# A minibinder against a Pseudomonadaceae transposase

The starting design was a 69-residue minibinder whose third helix lay between a helix and the β-strands of its target, a transposase from Pseudomonadaceae (possibly a single domain of it). All structures and binding effects described here came from modelling and scoring the interfaces, not from measurement.

Target sequence: MSTDAQTIVTLLDQQYEQLLVDARCLAASYVDASIKKYKKTGVKSVVAAVSIKQTSPNAYSIYWCKLVPLQGQKNKFAPLTIAKGNGKHKYPASSFEFVEYTYRRLVLQVESRLAEIRRIASENRQLRRTLVAYEKKLSRYQALNHDPLY

Starting binder: VDITEALERFAEVDPEIRRDFEAMKRRFAAAPEEYSDEDWFLRGMFLVGKFSARHGLEALPADMRGPNQ

Predicted complex (target, then binder):
């Protein structure tokens, strides 16, 4: 891969990592806001949790789980992944109907911003794949057309 | 999985979760008449969510993990 192409790939990877940092900061702010809202209102809810999974060294997934209290068991819970749908970047509002009204606007606002991050992260990875593929094609052309014509 | 046991494990691996959990413990100890077991559970669940965002659900013990997408 050429030095120029490698420089662009590095910048794309740095931007991709910054998007992950942004998602983690947003999730932390969401937790703080949820605690404040609970302190102010006393209203309880099944907790919707943001989860961020690194699926490979160069890929991550940002999704929601609900943290479900186990019936008949004090202080015990099970996390359940909420499906988003293949190829989608945004959860539908109906995915969060289990969340008490008091918290629902906060969850939807957080999800709207996470959806933006998912969309840009997806475009970043597509650009990277396209650049790598182009660079391979260019290198093959240059290798085949090195000899001068007579 | 028990919320307190989960938070103790998370605090061992993440200093930010440790700080938050210690602050939670101090707050509940300072005003025990103001907090119920349900308050402890819900606030603990918010901290589980924070851990999940930082490390993913895969870092939970197997009996705490939900189904994969």
């Amino acid at each position: 891969m050429s030095t120029d192409a490698q420089t662009i790939v590095t910048l794309l990877d740095q931007q991709y990592e910054q998007l992950l940092v942004d998602a983690r900061c947003l999730a932390a702010s969401y937790v703080d806001a949820s605690i404040k809202k609970y302190k102010k209102t006393g209203v309880k809810s099944v907790v919707a949790a943001v989860s961020i999974k690194q699926t490979s060294p160069n890929a991550y997934s940002i999704y929601w789980c609900k943290l479900v209290p186990l019936q008949g068991q004090k202080n015990k819970f099970a996390p359940l992944t909420i499906a988003k749908g293949n190829g989608k970047h945004k959860y539908p509002a109906s995915s969060f109907e289990f969340v008490e009204y008091t918290y629902r606007r906060l969850v939807l606002q957080v999800e709207s911003r996470l959806a933006e991050i998912r969309r840009i992260a997806s475009e970043n990875r597509q650009l990277r794949r396209t650049l790598v593929a182009y660079e391979k094609k260019l290198s093959r052309y240059q290798a085949l057309n090195h000899d001068p014509l007579y | 999985v028990d919320i307190t046991e989960a938070l103790e494990r998370f605090a061992e691996v993440d200093p930010e979760i440790r700080r938050d959990f210690e602050a939670m413990k101090r707050r509940f100890a300072a005003a025990p008449e103001e907090y119920s077991d349900e308050d402890w559970f819900l606030r603990g669940m918010f901290l589980v969510g924070k851990f999940s965002a930082r490390h993913g659900l895969e870092a939970l013990p197997a009996d705490m993990r939900g189904p994969n997408q």

On helix 3, the binder's Leu42 and Phe46 rested against the target helix carrying Ser34, Ile35 and Tyr38. Binder residues Phe41, Met45 and Val48 covered the strand surface around target Leu67, Pro69 and Phe77, while Asp37 and Glu38 formed salt bridges with target Lys74 and Lys44. The end of helix 3 and the following loop made backbone hydrogen bonds to target Val50 and Ile52, and the binder's N-terminus made others to Asn75 and Phe77.

Each round altered the template, meaning the best design so far, and was compared with it.

## The start of helix 3

Round 1 changed Glu38 to Leu and Phe41 to Tyr, and the pair was computed to be strongly unfavorable. Glu38 had paired with target Lys44, and Phe41 had sat against target Pro69, Asn75, Lys76 and Phe77. The variant could not be placed reliably, so its contacts were unknown. Losing the salt bridge or burying a hydroxyl could have been costly, but the two effects were not separated.

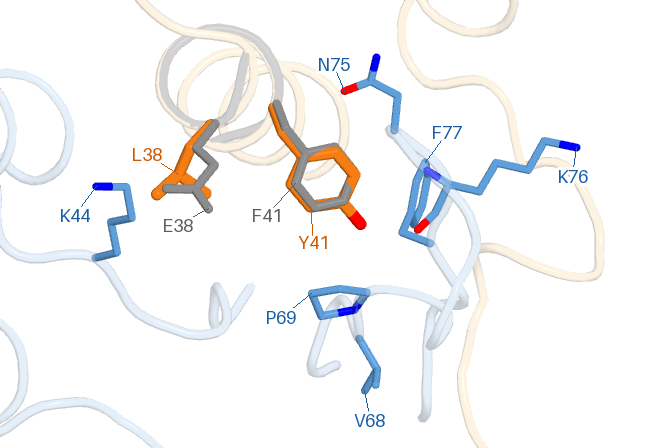
Glu38 to Leu and Phe41 to Tyr, overlaid on the earlier pose near target Lys44, Pro69 and Phe77, with old side chains gray, new ones orange and target residues blue. In every panel, a dashed line is a polar contact in that particular model; the discussion ignores those that don't recur across predictions.

## The end of helix 3 and the C-terminal loop

In round 2, Leu57 to Phe gave a design expected to be a weaker binder. Like the leucine, the ring lay on target Cys65 and Pro79, and the residue added a backbone hydrogen bond to Ser51. These contacts did not explain the decline, though a rigid ring may have fitted less comfortably.

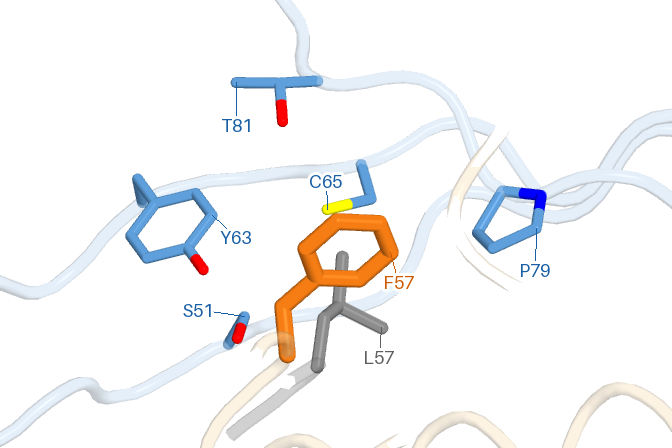
Leu57 to Phe beside target Ser51, Cys65 and Pro79.

Round 3, Ser52 to Ile, was predicted to be neutral. The serine had hydrogen bonded to target Ser51 and, through its backbone, to target Ile52. The isoleucine instead packed against Ser51 and Cys65, and the binder's Gly56 lost its own backbone bond to target Ile52. New packing apparently balanced the lost polar contacts, and the starting design remained the template.

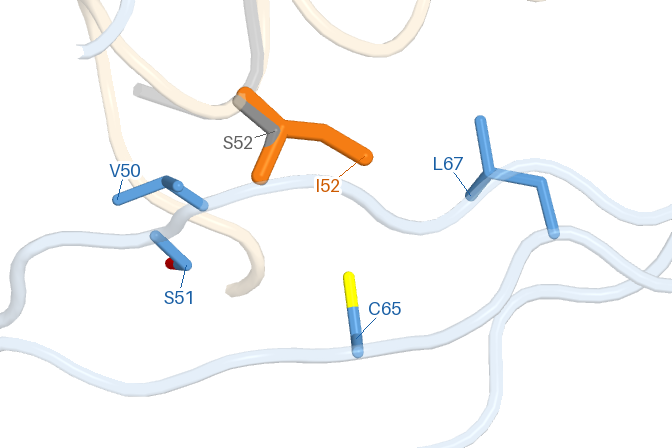
Ser52 to Ile near target Val50, Ser51 and Cys65.

Round 4 combined Ser52 to Ile with Gly66 to Asn, and the modelled interface improved. The isoleucine again met target Ser51 and Cys65, while neither residue at position 66 held a steady contact. The neighboring Pro67, however, now reached target Ala78. Since the isoleucine alone had been neutral, Asn66 seemed to matter, at least in this pairing, perhaps by restraining a tail that glycine had left flexible. Both substitutions entered the template.

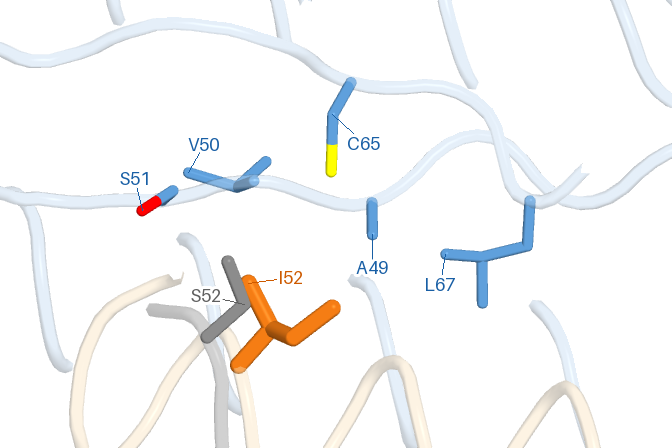
Ser52 to Ile with target Ala49, Ser51 and Cys65.

In round 5, Ile52 to Trp with Leu60 to Asp was far inferior by the score. The tryptophan lay on target Leu67, Phe77 and Pro79 instead of Ser51 and Cys65, and Asp60 gave up the leucine's contact with Pro79. The binder's Val48 also left target Leu67, and its Ala53 lost a backbone bond to Val50. The large ring may have displaced the helix, the new charge may have loosened the loop, or both.

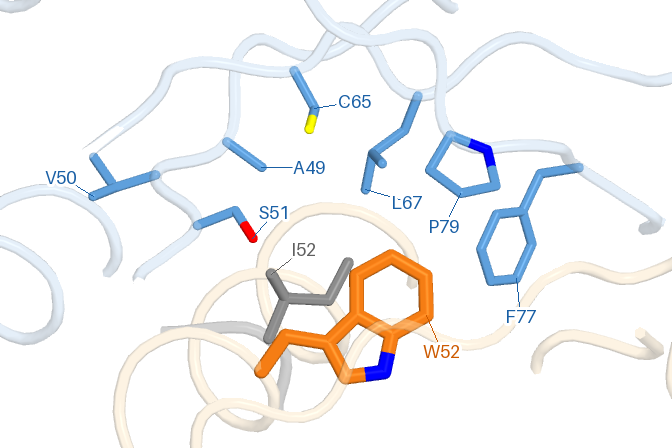
Ile52 to Trp among target Ser51, Cys65, Leu67, Phe77 and Pro79.

## The acidic end of helix 3

Round 6 changed Asp37 to Thr and left predicted binding about the same. Threonine still touched target Lys74 but could not form the salt bridge, suggesting that this ion pair contributed little. The template kept Asp37.

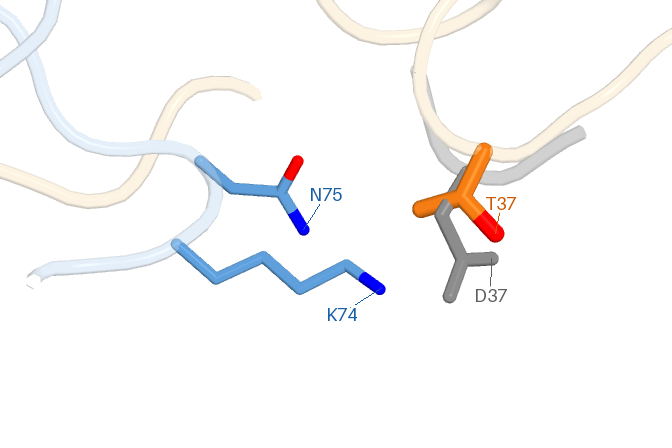
Asp37 to Thr next to target Lys74 and Asn75.

Asp39 to Asn, in round 7, was also computed to be neutral. The aspartate had no steady partner in this template, whereas asparagine touched target Thr41 and hydrogen bonded to the backbone of Gly42. Such a bond may only have replaced one with water, and the substitution was not kept.

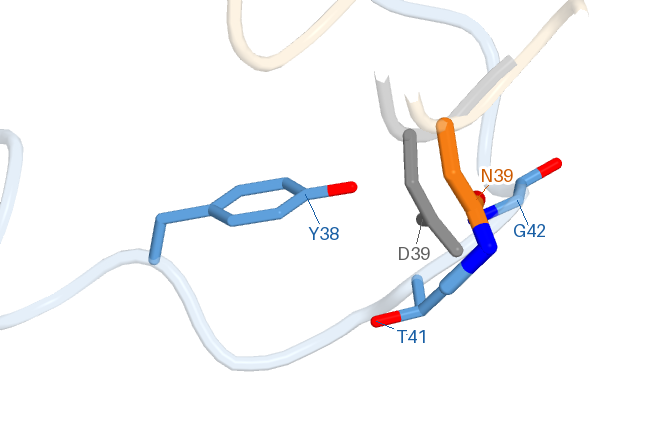
Asp39 to Asn near target Tyr38, Thr41 and Gly42.

## The rim of the interface and the loop

Round 8 paired Glu38 to Gly with Met64 to Leu, with no appreciable change in the score. Glu38 had only grazed target Lys44 in this template, and glycine just brushed Gly42. Leu64 settled on target Phe77, where the methionine had made only glancing contact with Pro79. Either both positions were tolerant or their effects cancelled, and the template stood.

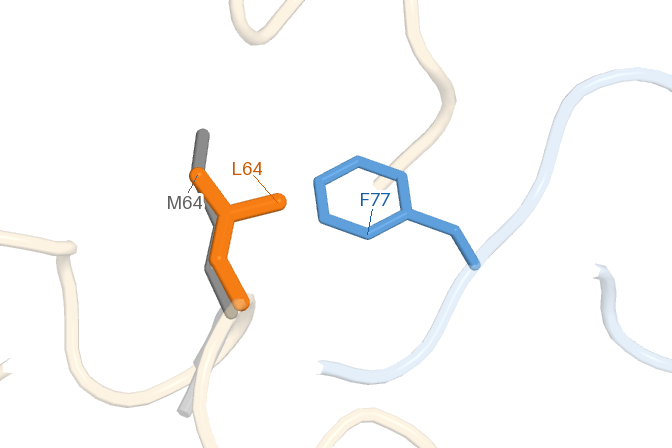
Met64 to Leu beside target Phe77.

In round 9, Glu58 to Lys and Leu60 to Lys together made the modelled interface deteriorate sharply. Glu58 had rested on target Lys53, but Lys58 scarcely reached the target. Lys60 exchanged the leucine's packing on Pro79 for a backbone bond to Thr81, and the binder's Leu57 and Pro67 lost their contacts with target Tyr63 and Ala78. Repulsion from Lys53 was one plausible cause. Another was replacing Leu60 with a charged residue, a feature shared with round 5.

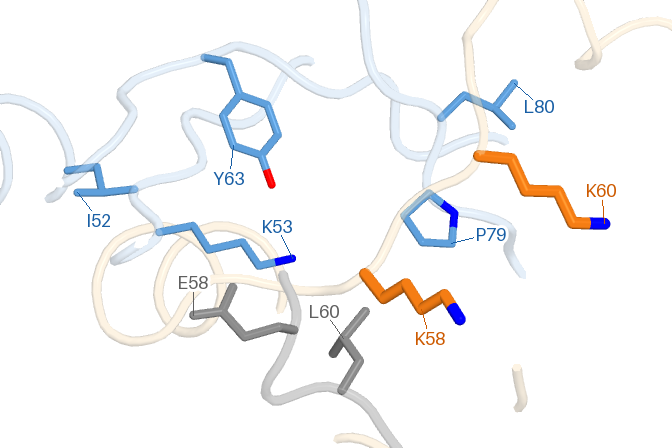
Glu58 to Lys and Leu60 to Lys near target Lys53, Tyr63 and Pro79.

## The contact face of helix 3

Round 10, Gly49 to Ala, was predicted to be beneficial. The glycine had been in only faint contact with target Val31, Ala49 and Leu67, while the new methyl group packed against the target's Ala49. It probably filled a small gap, and alanine also favors a helix more than glycine does. This variant became the template.

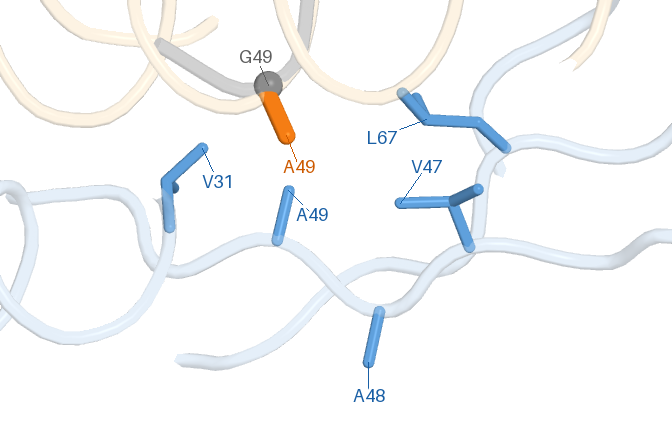
Binder Gly49 to Ala facing target Val31, Ala49 and Leu67.

In round 11, Leu42 to Gln was computed to be favorable. Leucine had lain against target Tyr38 and Ser45. Glutamine kept the Tyr38 contact, added one with Lys44 and hydrogen bonded to the backbone of Ser45. The site seemed to suit a side chain that could both lie along a ring and satisfy a polar group in the adjoining loop. Gln42 was carried forward.

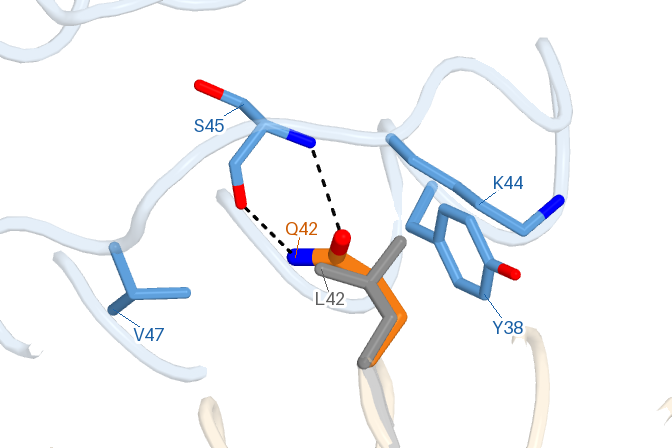
Leu42 to Gln among target Tyr38, Lys44 and Ser45.

## Around target Tyr38 and Lys53

Asp39 to Glu made no real difference to predicted binding in round 12. In this template, Asp39 had a hydrogen bond to target Tyr38 and a salt bridge with Lys44. Glutamate kept the hydrogen bond and packed on the ring but lost the salt bridge, apparently an even trade. Asp39 was retained.

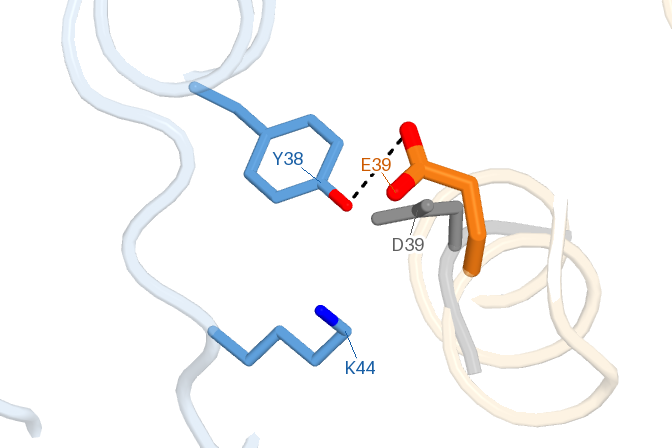
Asp39 to Glu with target Tyr38 and Lys44.

Round 13 changed Glu58 to Gln, which was neither superior nor inferior by the score and was not adopted. Glutamine stayed against target Lys53 and added a hydrogen bond to the backbone of target Ile52. A negative charge therefore seemed unnecessary here, although that did not show that a positive one would be tolerated.

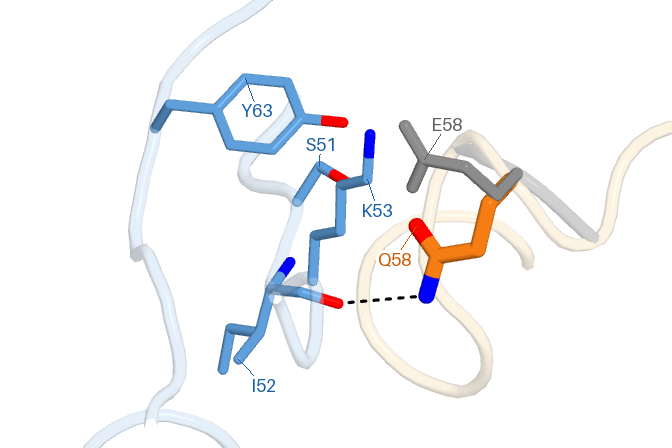
Glu58 to Gln beside target Ile52 and Lys53.

In round 14, Phe46 to Tyr was predicted to be neutral. Both rings packed on target Ser34, Ile35, Tyr38 and Val47, though the tyrosine lost contact with Tyr103. The hydroxyl appeared to find room but no steady partner, and Phe46 stayed.

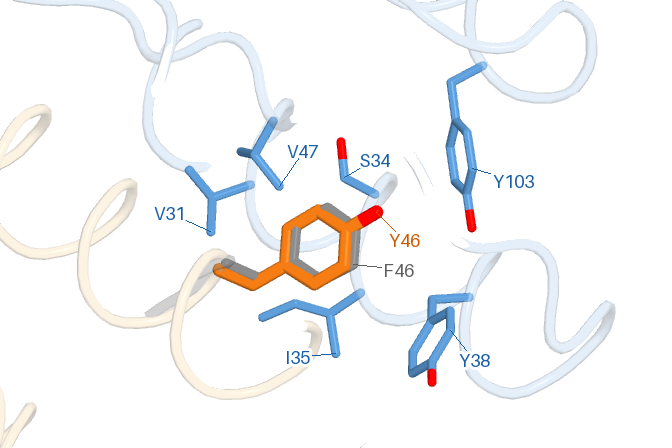
Phe46 to Tyr against target Ser34, Ile35, Tyr38, Val47 and Tyr103.

With Arg43 to Glu in round 15, the modelled interface neither improved nor deteriorated. Arginine had touched target Tyr38 and Lys39, placing like charges close together. Glutamate removed that repulsion but touched only Tyr38 and formed no salt bridge. The lost packing may have offset any relief, and the template was unchanged.

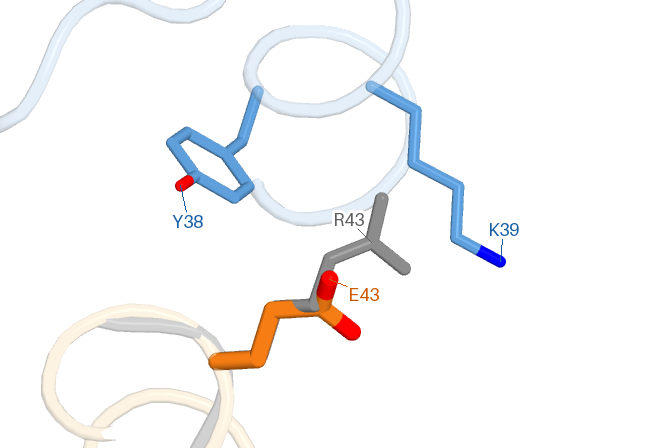
Arg43 to Glu near target Tyr38 and Lys39.

## Away from the interface

Round 16 combined Arg19 to Ala in helix 2 with Asn68 to Asp in the tail, and the result was computed to be neutral. Neither position contacted the target steadily before or after, consistent with the lack of effect. Neither substitution was kept.

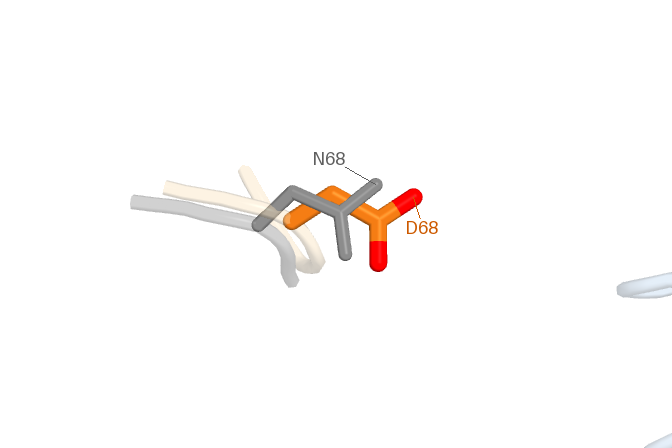
Asn68 to Asp, with no target residue near enough to show.

## Helix 3 opposite target Ala49

In round 17, the binder's Ala49 to Pro and Ala53 to Val were together predicted to be highly deleterious. Proline touched target Val47 and Leu67 as well as Ala49. Valine kept the contact with target Ala27 but lost the backbone bond to Val50, and the binder's Met45 left target Val47. Proline lacks the amide hydrogen that a helix needs, and β-branched valine is a poorer helix former than alanine, so either could have distorted this segment.

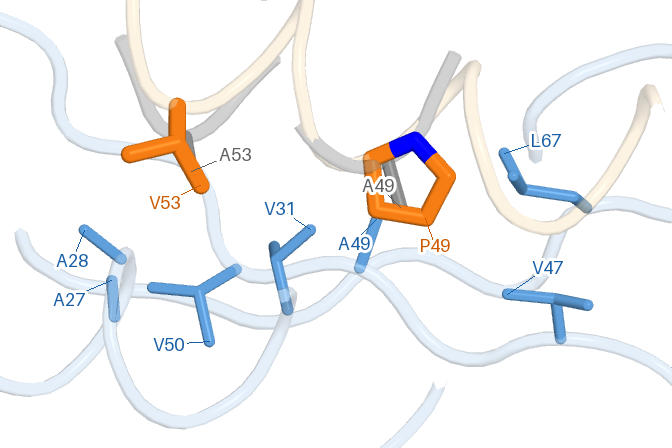
Binder Ala49 to Pro and Ala53 to Val near target Ala27, Val47, Ala49 and Val50.

Round 18 changed the binder's Ala49 to Leu, and the variant was expected to bind about as well as the template. Leucine extended beyond target Ala49 to Tyr30, Val31 and Val47, while the binder's Met45 lost Val47 and its Lys50 lost a salt bridge with target Asp32. The site evidently had room, but the extra packing seemed to come at its neighbors' expense. Alanine was retained.

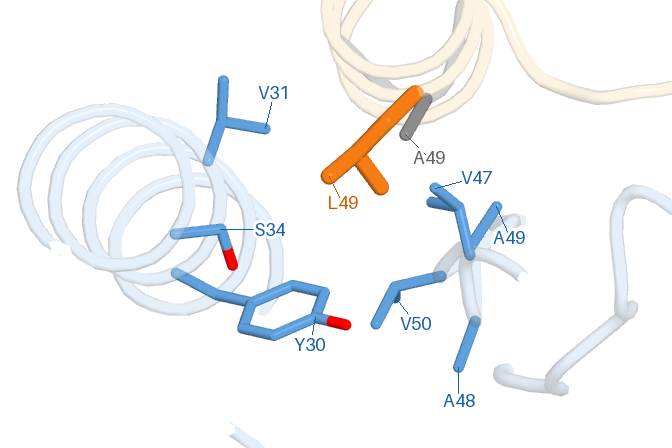
Binder Ala49 to Leu among target Tyr30, Val31, Val47 and Ala49.

## The resulting design

The best design was the template from round 11, carrying Leu42 to Gln, Gly49 to Ala, Ser52 to Ile and Gly66 to Asn. It was expected to be a much stronger binder than the starting design, and its interface was modelled with confidence.

Final binder: VDITEALERFAEVDPEIRRDFEAMKRRFAAAPEEYSDEDWFQRGMFLVAKFIARHGLEALPADMRNPNQ

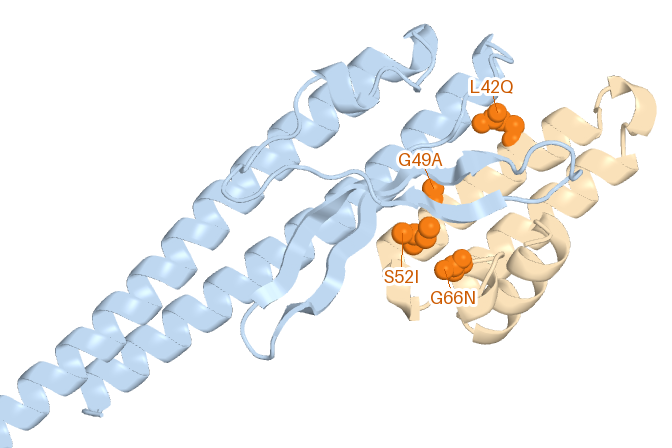
The final complex, with the target pale blue, the binder pale orange and the side chains that differ from the start as orange spheres.

## What the target wants from a binder

The predictions favored an intact helix with a mostly nonpolar face. Binder Phe41, Met45 and Val48 covered the target surface around Leu67, Pro69 and Phe77, although none was tested alone, and position 46 accepted Phe or Tyr against Ile35 and Tyr38. Position 49 did better with alanine than with glycine, and leucine added nothing. Position 42 favored glutamine, able to reach the backbone of target Ser45.

Along the strands, the models favored Ile52 in combination with Asn66, and leucine over phenylalanine at 57. The best design also kept Ala53, with its backbone bond to target Val50, and Leu60. Charges at binder positions 37, 39, 43 and 58 could each be removed or, at 43, reversed with little predicted effect.

The changes to avoid were less certain, because every large predicted loss came from a pair: Leu38 with Tyr41, Trp52 with Asp60, Lys58 with Lys60, and Pro49 with Val53. Taken together, they argued for caution with helix breakers, extra bulk against the strands, and charged residues in place of Leu60.